The target is a helix-turn-helix domain protein.

Target sequence: MAEIGNDKWISIDEAAEYLGVKPGTIRDWIRKGKDIPAHKIGKQWKFKCSELDNWVSSGKSAMD

Starting binder sequence: SPEAEAARTVNALLRRFSVSDLHDILDNVLYAKGLGISAEAAAKLFSSPEEREALRFLYNNYSIEELERMMKVLDAVHEARKALQ

A model of the two together, with the target as the first chain:
Amino acid sequence: MAEIGNDKWISIDEAAEYLGVKPGTIRDWIRKGKDIPAHKIGKQWKFKCSELDNWVSSGKSAMD
Amino acid sequence: SPEAEAARTVNALLRRFSVSDLHDILDNVLYAKGLGISAEAAAKLFSSPEEREALRFLYNNYSIEELERMMKVLDAVHEARKALQ
Repeated sequence: MAEIGNDKWISIDEAAEYLGVKPGTIRDWIRKGKDIPAHKIGKQWKFKCSELDNWVSSGKSAMD
Repeated sequence: SPEAEAARTVNALLRRFSVSDLHDILDNVLYAKGLGISAEAAAKLFSSPEEREALRFLYNNYSIEELERMMKVLDAVHEARKALQ
């Protein structure tokens, strides 16, 4: 359980695996403004596990 | 049908690009169109002339709704290939 690995930049595929959803669900959340903490780094979306955890805990992941 | 047209376009693009590369292209076309960023500015994120050409073509010839349908098709292809691993 490497705490350092939890703060690295991860891809959409890795974020989907981390949250237990399909990557298409992550893309839908980005497009539909669920306020998922997605960051553009070059041409790709990147995430931090810590920000995803906070986002889920805040209840924003359940908002429509 | 709009869904069949999206599938045809995605399948044609998959003859030239990987699923990963096409995801990058479509992500950036949708991002740029949604924010009013020009096709030329968005294309600069890609080093490949083929990717830049595809990005400009998609940006200029399809609505956001059509591009979202293409993304849904590509997501389904990705999930299907992942399930075969």

Every structure and binding outcome here is predicted by computer rather than measured.

Provided F46Y is present, the binder's hold on the target is predicted to loosen. In the starting design, F46 sits in a binder loop and rests against target K43. Tyrosine adds only a hydroxyl to the ring, so the site may be a poor fit for a longer, more polar tip. That remains a guess, because the variant cannot be placed on the target with confidence. The starting design stays the running best.

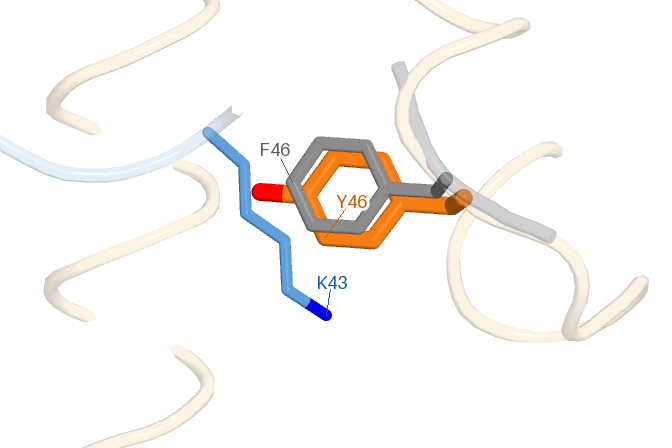
F46Y beside target K43, with the old side chain in gray, the new one in orange and the target's residues in blue. The close-ups each come from a single predicted structure, whose polar contacts are dashed; a bond that most other predictions lack is treated as absent in the text.

With D75S, the modelled association of binder and target seems to deteriorate sharply. D75, on binder helix 5, lies against target G24 and forms a salt bridge with target R27. Serine is shorter and uncharged, so it cannot replace that charge pairing. The variant has no reliable pose to inspect, but losing the partner for the arginine is a likely cause. D75 is kept.

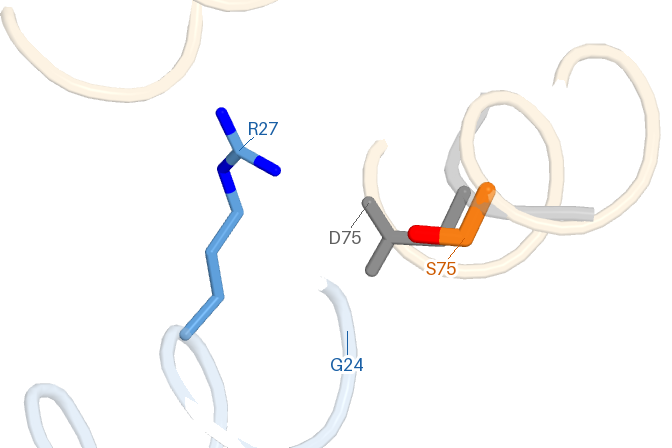
D75S, with the variant laid onto the earlier design's pose, near target G24 and R27.

The mutation E79D has a computed effect that is about neutral for binding. E79, also on binder helix 5, only grazes target P23, while the shorter aspartate settles against target K22. The negative charge is preserved, and exchanging one peripheral contact for another appears to matter little. The mutation is not carried forward.

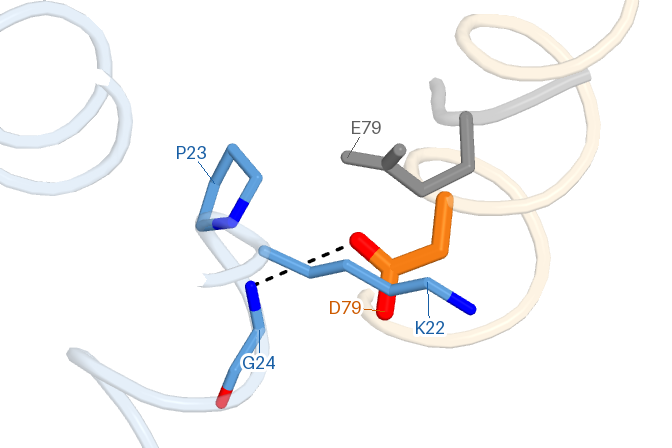
E79D with target K22, P23 and G24.

According to the prediction, the E79R variant binds the target worse than the running best. The glutamate has only its faint contact with target P23 to lose, which suggests that the trouble lies in what arginine brings. A long, positive side chain could be repelled by nearby target K22, although the variant's placement is too uncertain to confirm this. E79 stays.

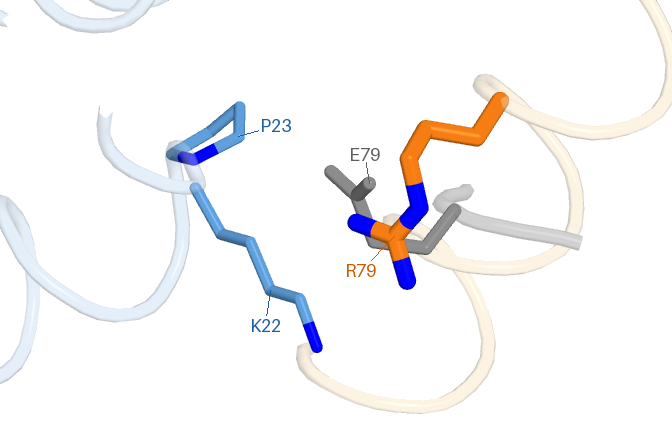
E79R near target K22 and P23.

The expected effect of H23F on affinity is beneficial. On binder helix 2, both the old histidine and the new phenylalanine lie against target R27. A phenyl ring offers a larger nonpolar face and can interact well with arginine's flat, positively charged end, which may explain the gain. The improvement comes even though binder D24 loses its hydrogen bond to target Q44. This variant becomes the running best.

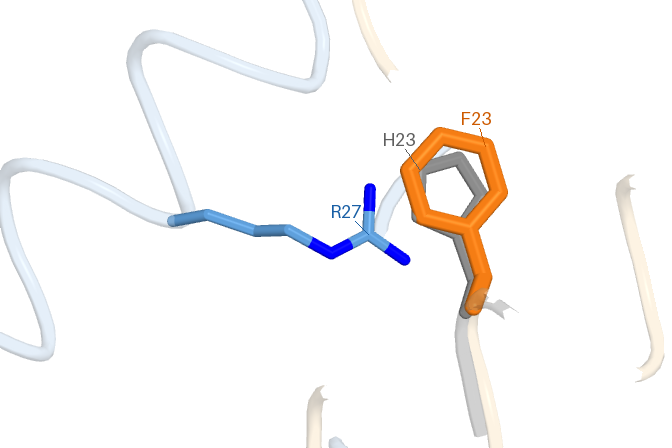
H23F next to target R27.

Once K72I is added, the binder's grip is predicted to weaken. K72, on binder helix 5, forms a salt bridge with target D28, whereas isoleucine makes no lasting contact with the target. Binder L30 also loses its packing against target R31. A branched hydrocarbon has little to offer a carboxylate, and the missing salt bridge probably accounts for much of the decline. The lysine is retained.

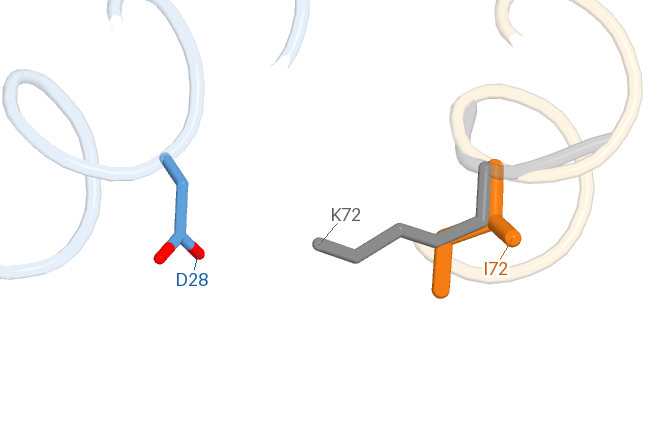
K72I next to target D28.

With E68Q, the computed association seems to worsen. In the running best, E68 on binder helix 5 both packs against target R31 and forms a salt bridge with it. Glutamine has nearly the same shape and keeps the packing, but it lacks the charge, which points to the salt bridge as the useful part in this design. A new hydrogen bond from binder H78 to target D13 does not appear to compensate, and E68 remains.

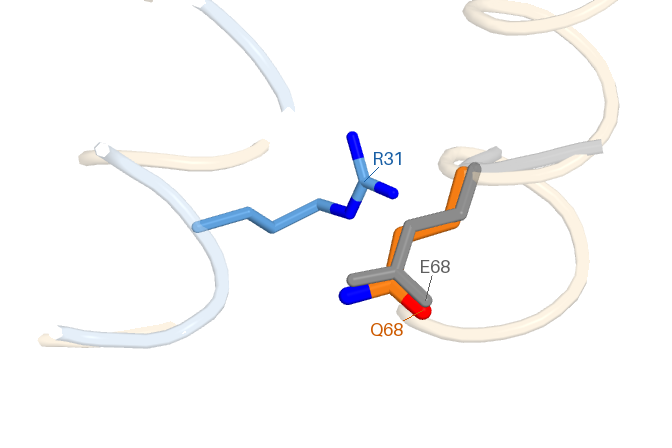
E68Q beside target R31.

For P2A, the predicted effect on binding is neutral. Position 2 lies at the start of binder helix 1, where neither proline nor alanine keeps up any contact with the target. The two residues differ considerably in how they constrain a backbone, but that difference does not seem to reach the interface. The running best is unchanged.

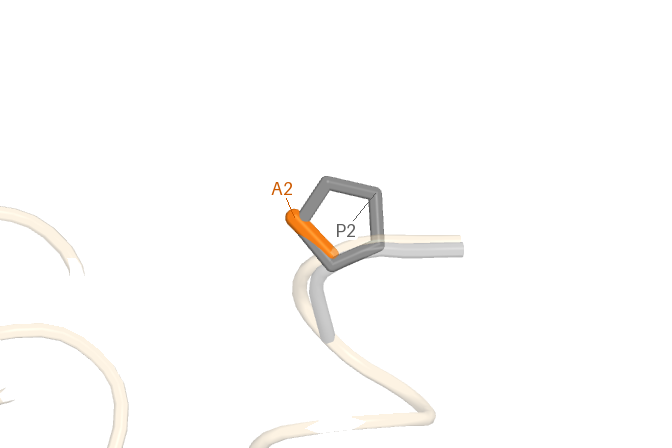
P2A, with no target residue close enough to be drawn.

The prediction has the L30Q variant binding less well than the running best. L30, on binder helix 2, packs against target R31, while glutamine only brushes it. Although arginine is charged, its hydrocarbon stem and flat faces can pack against nonpolar groups. A polar amide probably covers that surface less well than leucine does. The mutation is dropped.

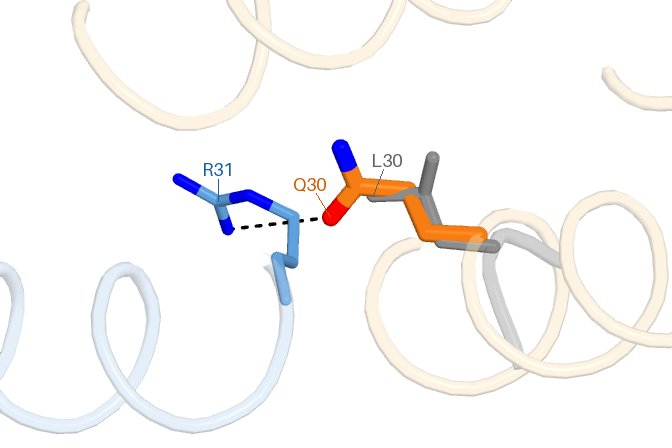
L30Q beside target R31.

The modelled effect of L30F on affinity is beneficial. Phenylalanine keeps the contact that leucine makes with target R31, and its flat ring may be a better match for the arginine. Elsewhere, binder H78 gains a hydrogen bond to target D13 and binder E68 loses its salt bridge to target R31, so the result may reflect several adjustments together. That salt bridge is evidently not required in every setting. L30F joins H23F in the running best.

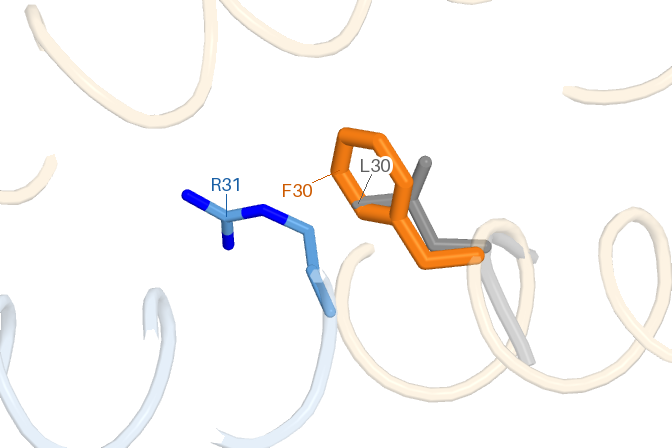
L30F beside target R31.

Provided M71S is present, the binder's hold is expected to tighten. M71, on binder helix 5, leans on target R27. The much smaller serine gives up that contact and forms a hydrogen bond with target R31 instead. One reading is that target R27 is already well covered by binder F23, while target R31 benefits from a polar partner now that its salt bridge with binder E68 is gone. M71S is carried forward, making H23F/L30F/M71S the running best.

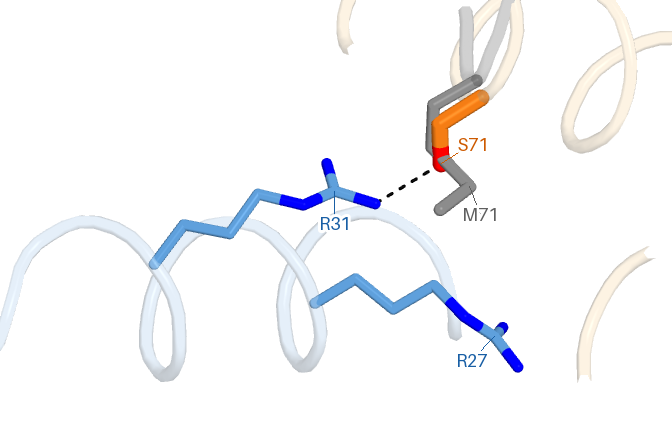
M71S with target R27 and R31.

With N28D, the predicted association seems to deteriorate. N28, on binder helix 2, hydrogen-bonds to target K40 and to the backbone of target K43, and it also packs against that second lysine. The aspartate replaces all of this with a salt bridge to target K40. An amide can both donate and accept hydrogen bonds, whereas a carboxylate can only accept them, which may be why the backbone contact disappears. Neither the new charge pair nor added packing of binder L45 against target G42 seems to repay the loss, so N28 stays.

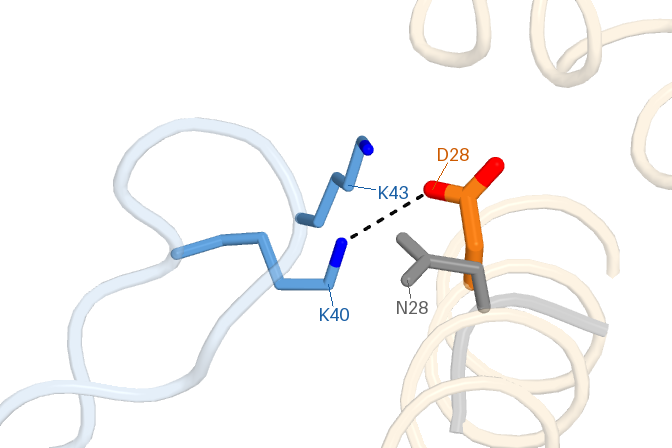
N28D with target K40 and K43.

The mutation L45I is computed to be roughly neutral for binding. L45, on binder helix 3, rests against target K43. Isoleucine preserves that contact and also reaches target G42, while binder D24 regains its hydrogen bond to target Q44. The two side chains are alike in size and hydrophobicity and appear interchangeable here, with the extra contacts bringing no clear advantage. The running best keeps its leucine.

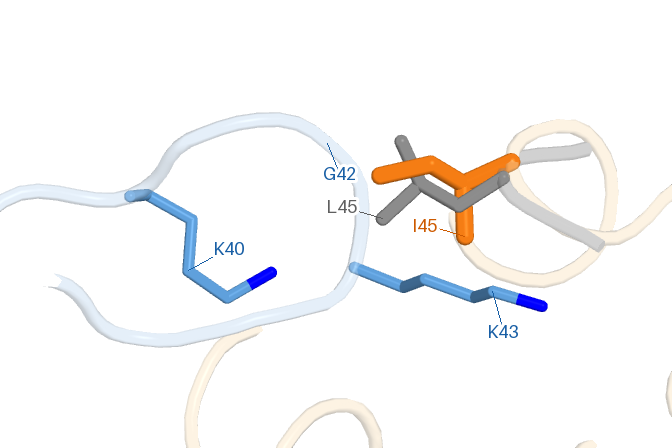
L45I with target K40, G42 and K43.

According to the prediction, the F30W variant binds more weakly than the running best. On binder helix 2, tryptophan maintains the phenylalanine's contact with target R31 and extends to target I30. Binder L45 gains packing against target G42, as does binder E68 against target R31, but the salt bridge between binder K72 and target D28 breaks. The bulkier ring may shift the interface enough to cost more than the added packing is worth. F30 is retained.

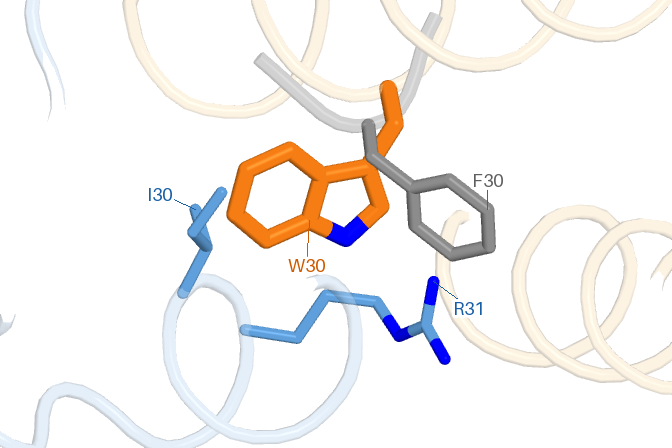
F30W with target I30 and R31.

The expected effect of L45K on affinity is detrimental. Leucine's packing against target K43 is lost, and the new lysine on binder helix 3 comes close to the positive charge of target K40. Removing a nonpolar contact while introducing repulsion is a plausible explanation on this lysine-rich stretch of the target. The mutation is set aside.

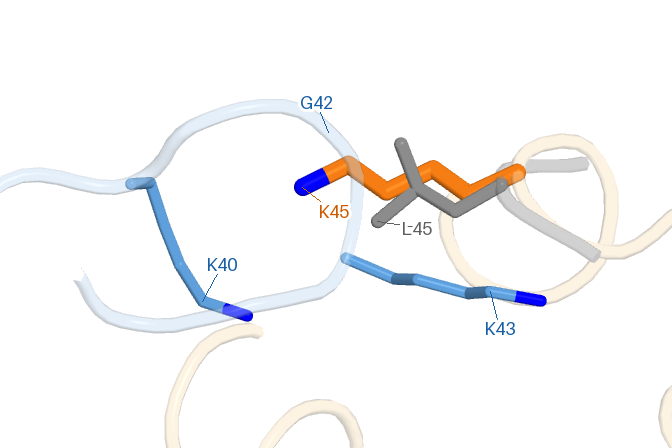
L45K with target K40, G42 and K43.

When E79N is present, the binder's grip is predicted to stay about the same. The glutamate on binder helix 5 skims target P23, and the asparagine makes similarly slight contact with target K22. Since aspartate and asparagine are both tolerated and arginine is not, this position seems to need no negative charge, though a long, positive side chain is unwelcome. E79 remains in place.

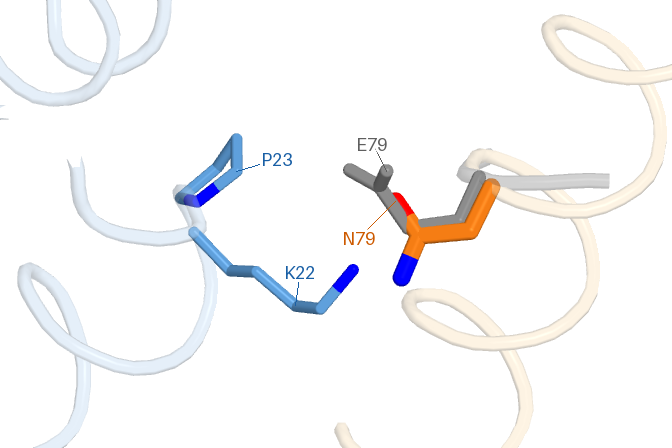
E79N near target K22 and P23.

With Y31D, the modelled association seems to hold steady. Y31, on binder helix 2, lies against target K40 and W45. Aspartate still touches the tryptophan and now forms a salt bridge with the lysine, while binder D24 recovers its hydrogen bond to target Q44. These polar gains may roughly balance the loss of the ring's broad surface. The mutation is not adopted.

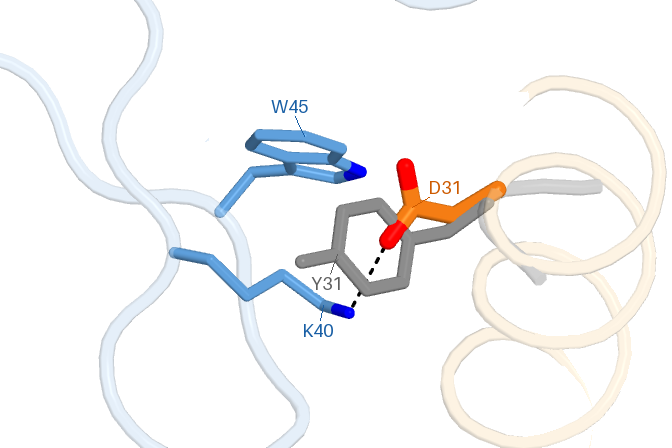
Y31D with target K40 and W45.

The best design overall is H23F/L30F/M71S. It is predicted to bind far better than the starting design, and its interface is modelled with confidence.

Final binder sequence: SPEAEAARTVNALLRRFSVSDLFDILDNVFYAKGLGISAEAAAKLFSSPEEREALRFLYNNYSIEELERMSKVLDAVHEARKALQ

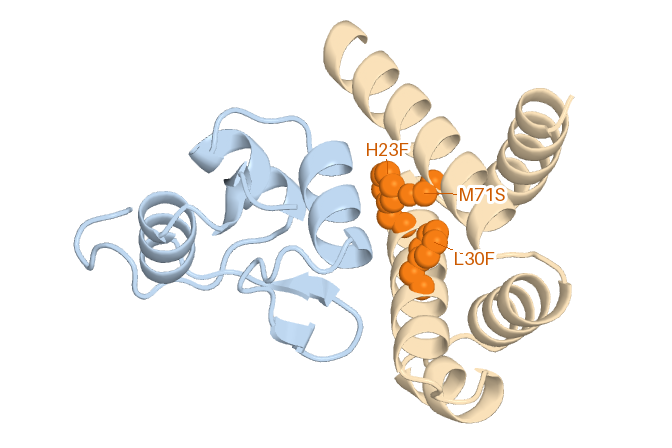
The whole final complex, with the target in pale blue, the binder in pale orange and the side chains changed by H23F/L30F/M71S as orange spheres.

The predictions favor a binder that meets the target's arginines, R27 and R31, with both aromatic rings and polar partners. At target R27, this means phenylalanine at binder position 23, alongside a salt bridge from binder D27, a residue that no variant tests. At target R31, it means phenylalanine at binder position 30 and a small hydrogen-bonding serine at 71. Both size and polarity seem to matter at position 30, where glutamine does worse than leucine and tryptophan does worse than phenylalanine.

On binder helix 5, the predictions favor keeping K72 to pair with target D28, and binder H78 adds a hydrogen bond to target D13. Acidic residues at binder positions 68 and especially 75 are preferred to the neutral replacements tried. Those comparisons come from earlier designs, however, and neither residue is among the final design's main contacts.

Around target K40 and K43, the favored binder residues are an asparagine at 28 that can bond to the target's backbone, leucine or isoleucine at 45, and phenylalanine rather than tyrosine at 46. Binder position 31 accepts either tyrosine or aspartate against target K40 and W45. For predicted affinity, the changes to avoid are positive side chains near the target's lysines, as at binder positions 45 and 79, and extra bulk or a new charge pair that comes at the expense of a well-placed contact, as with F30W and N28D.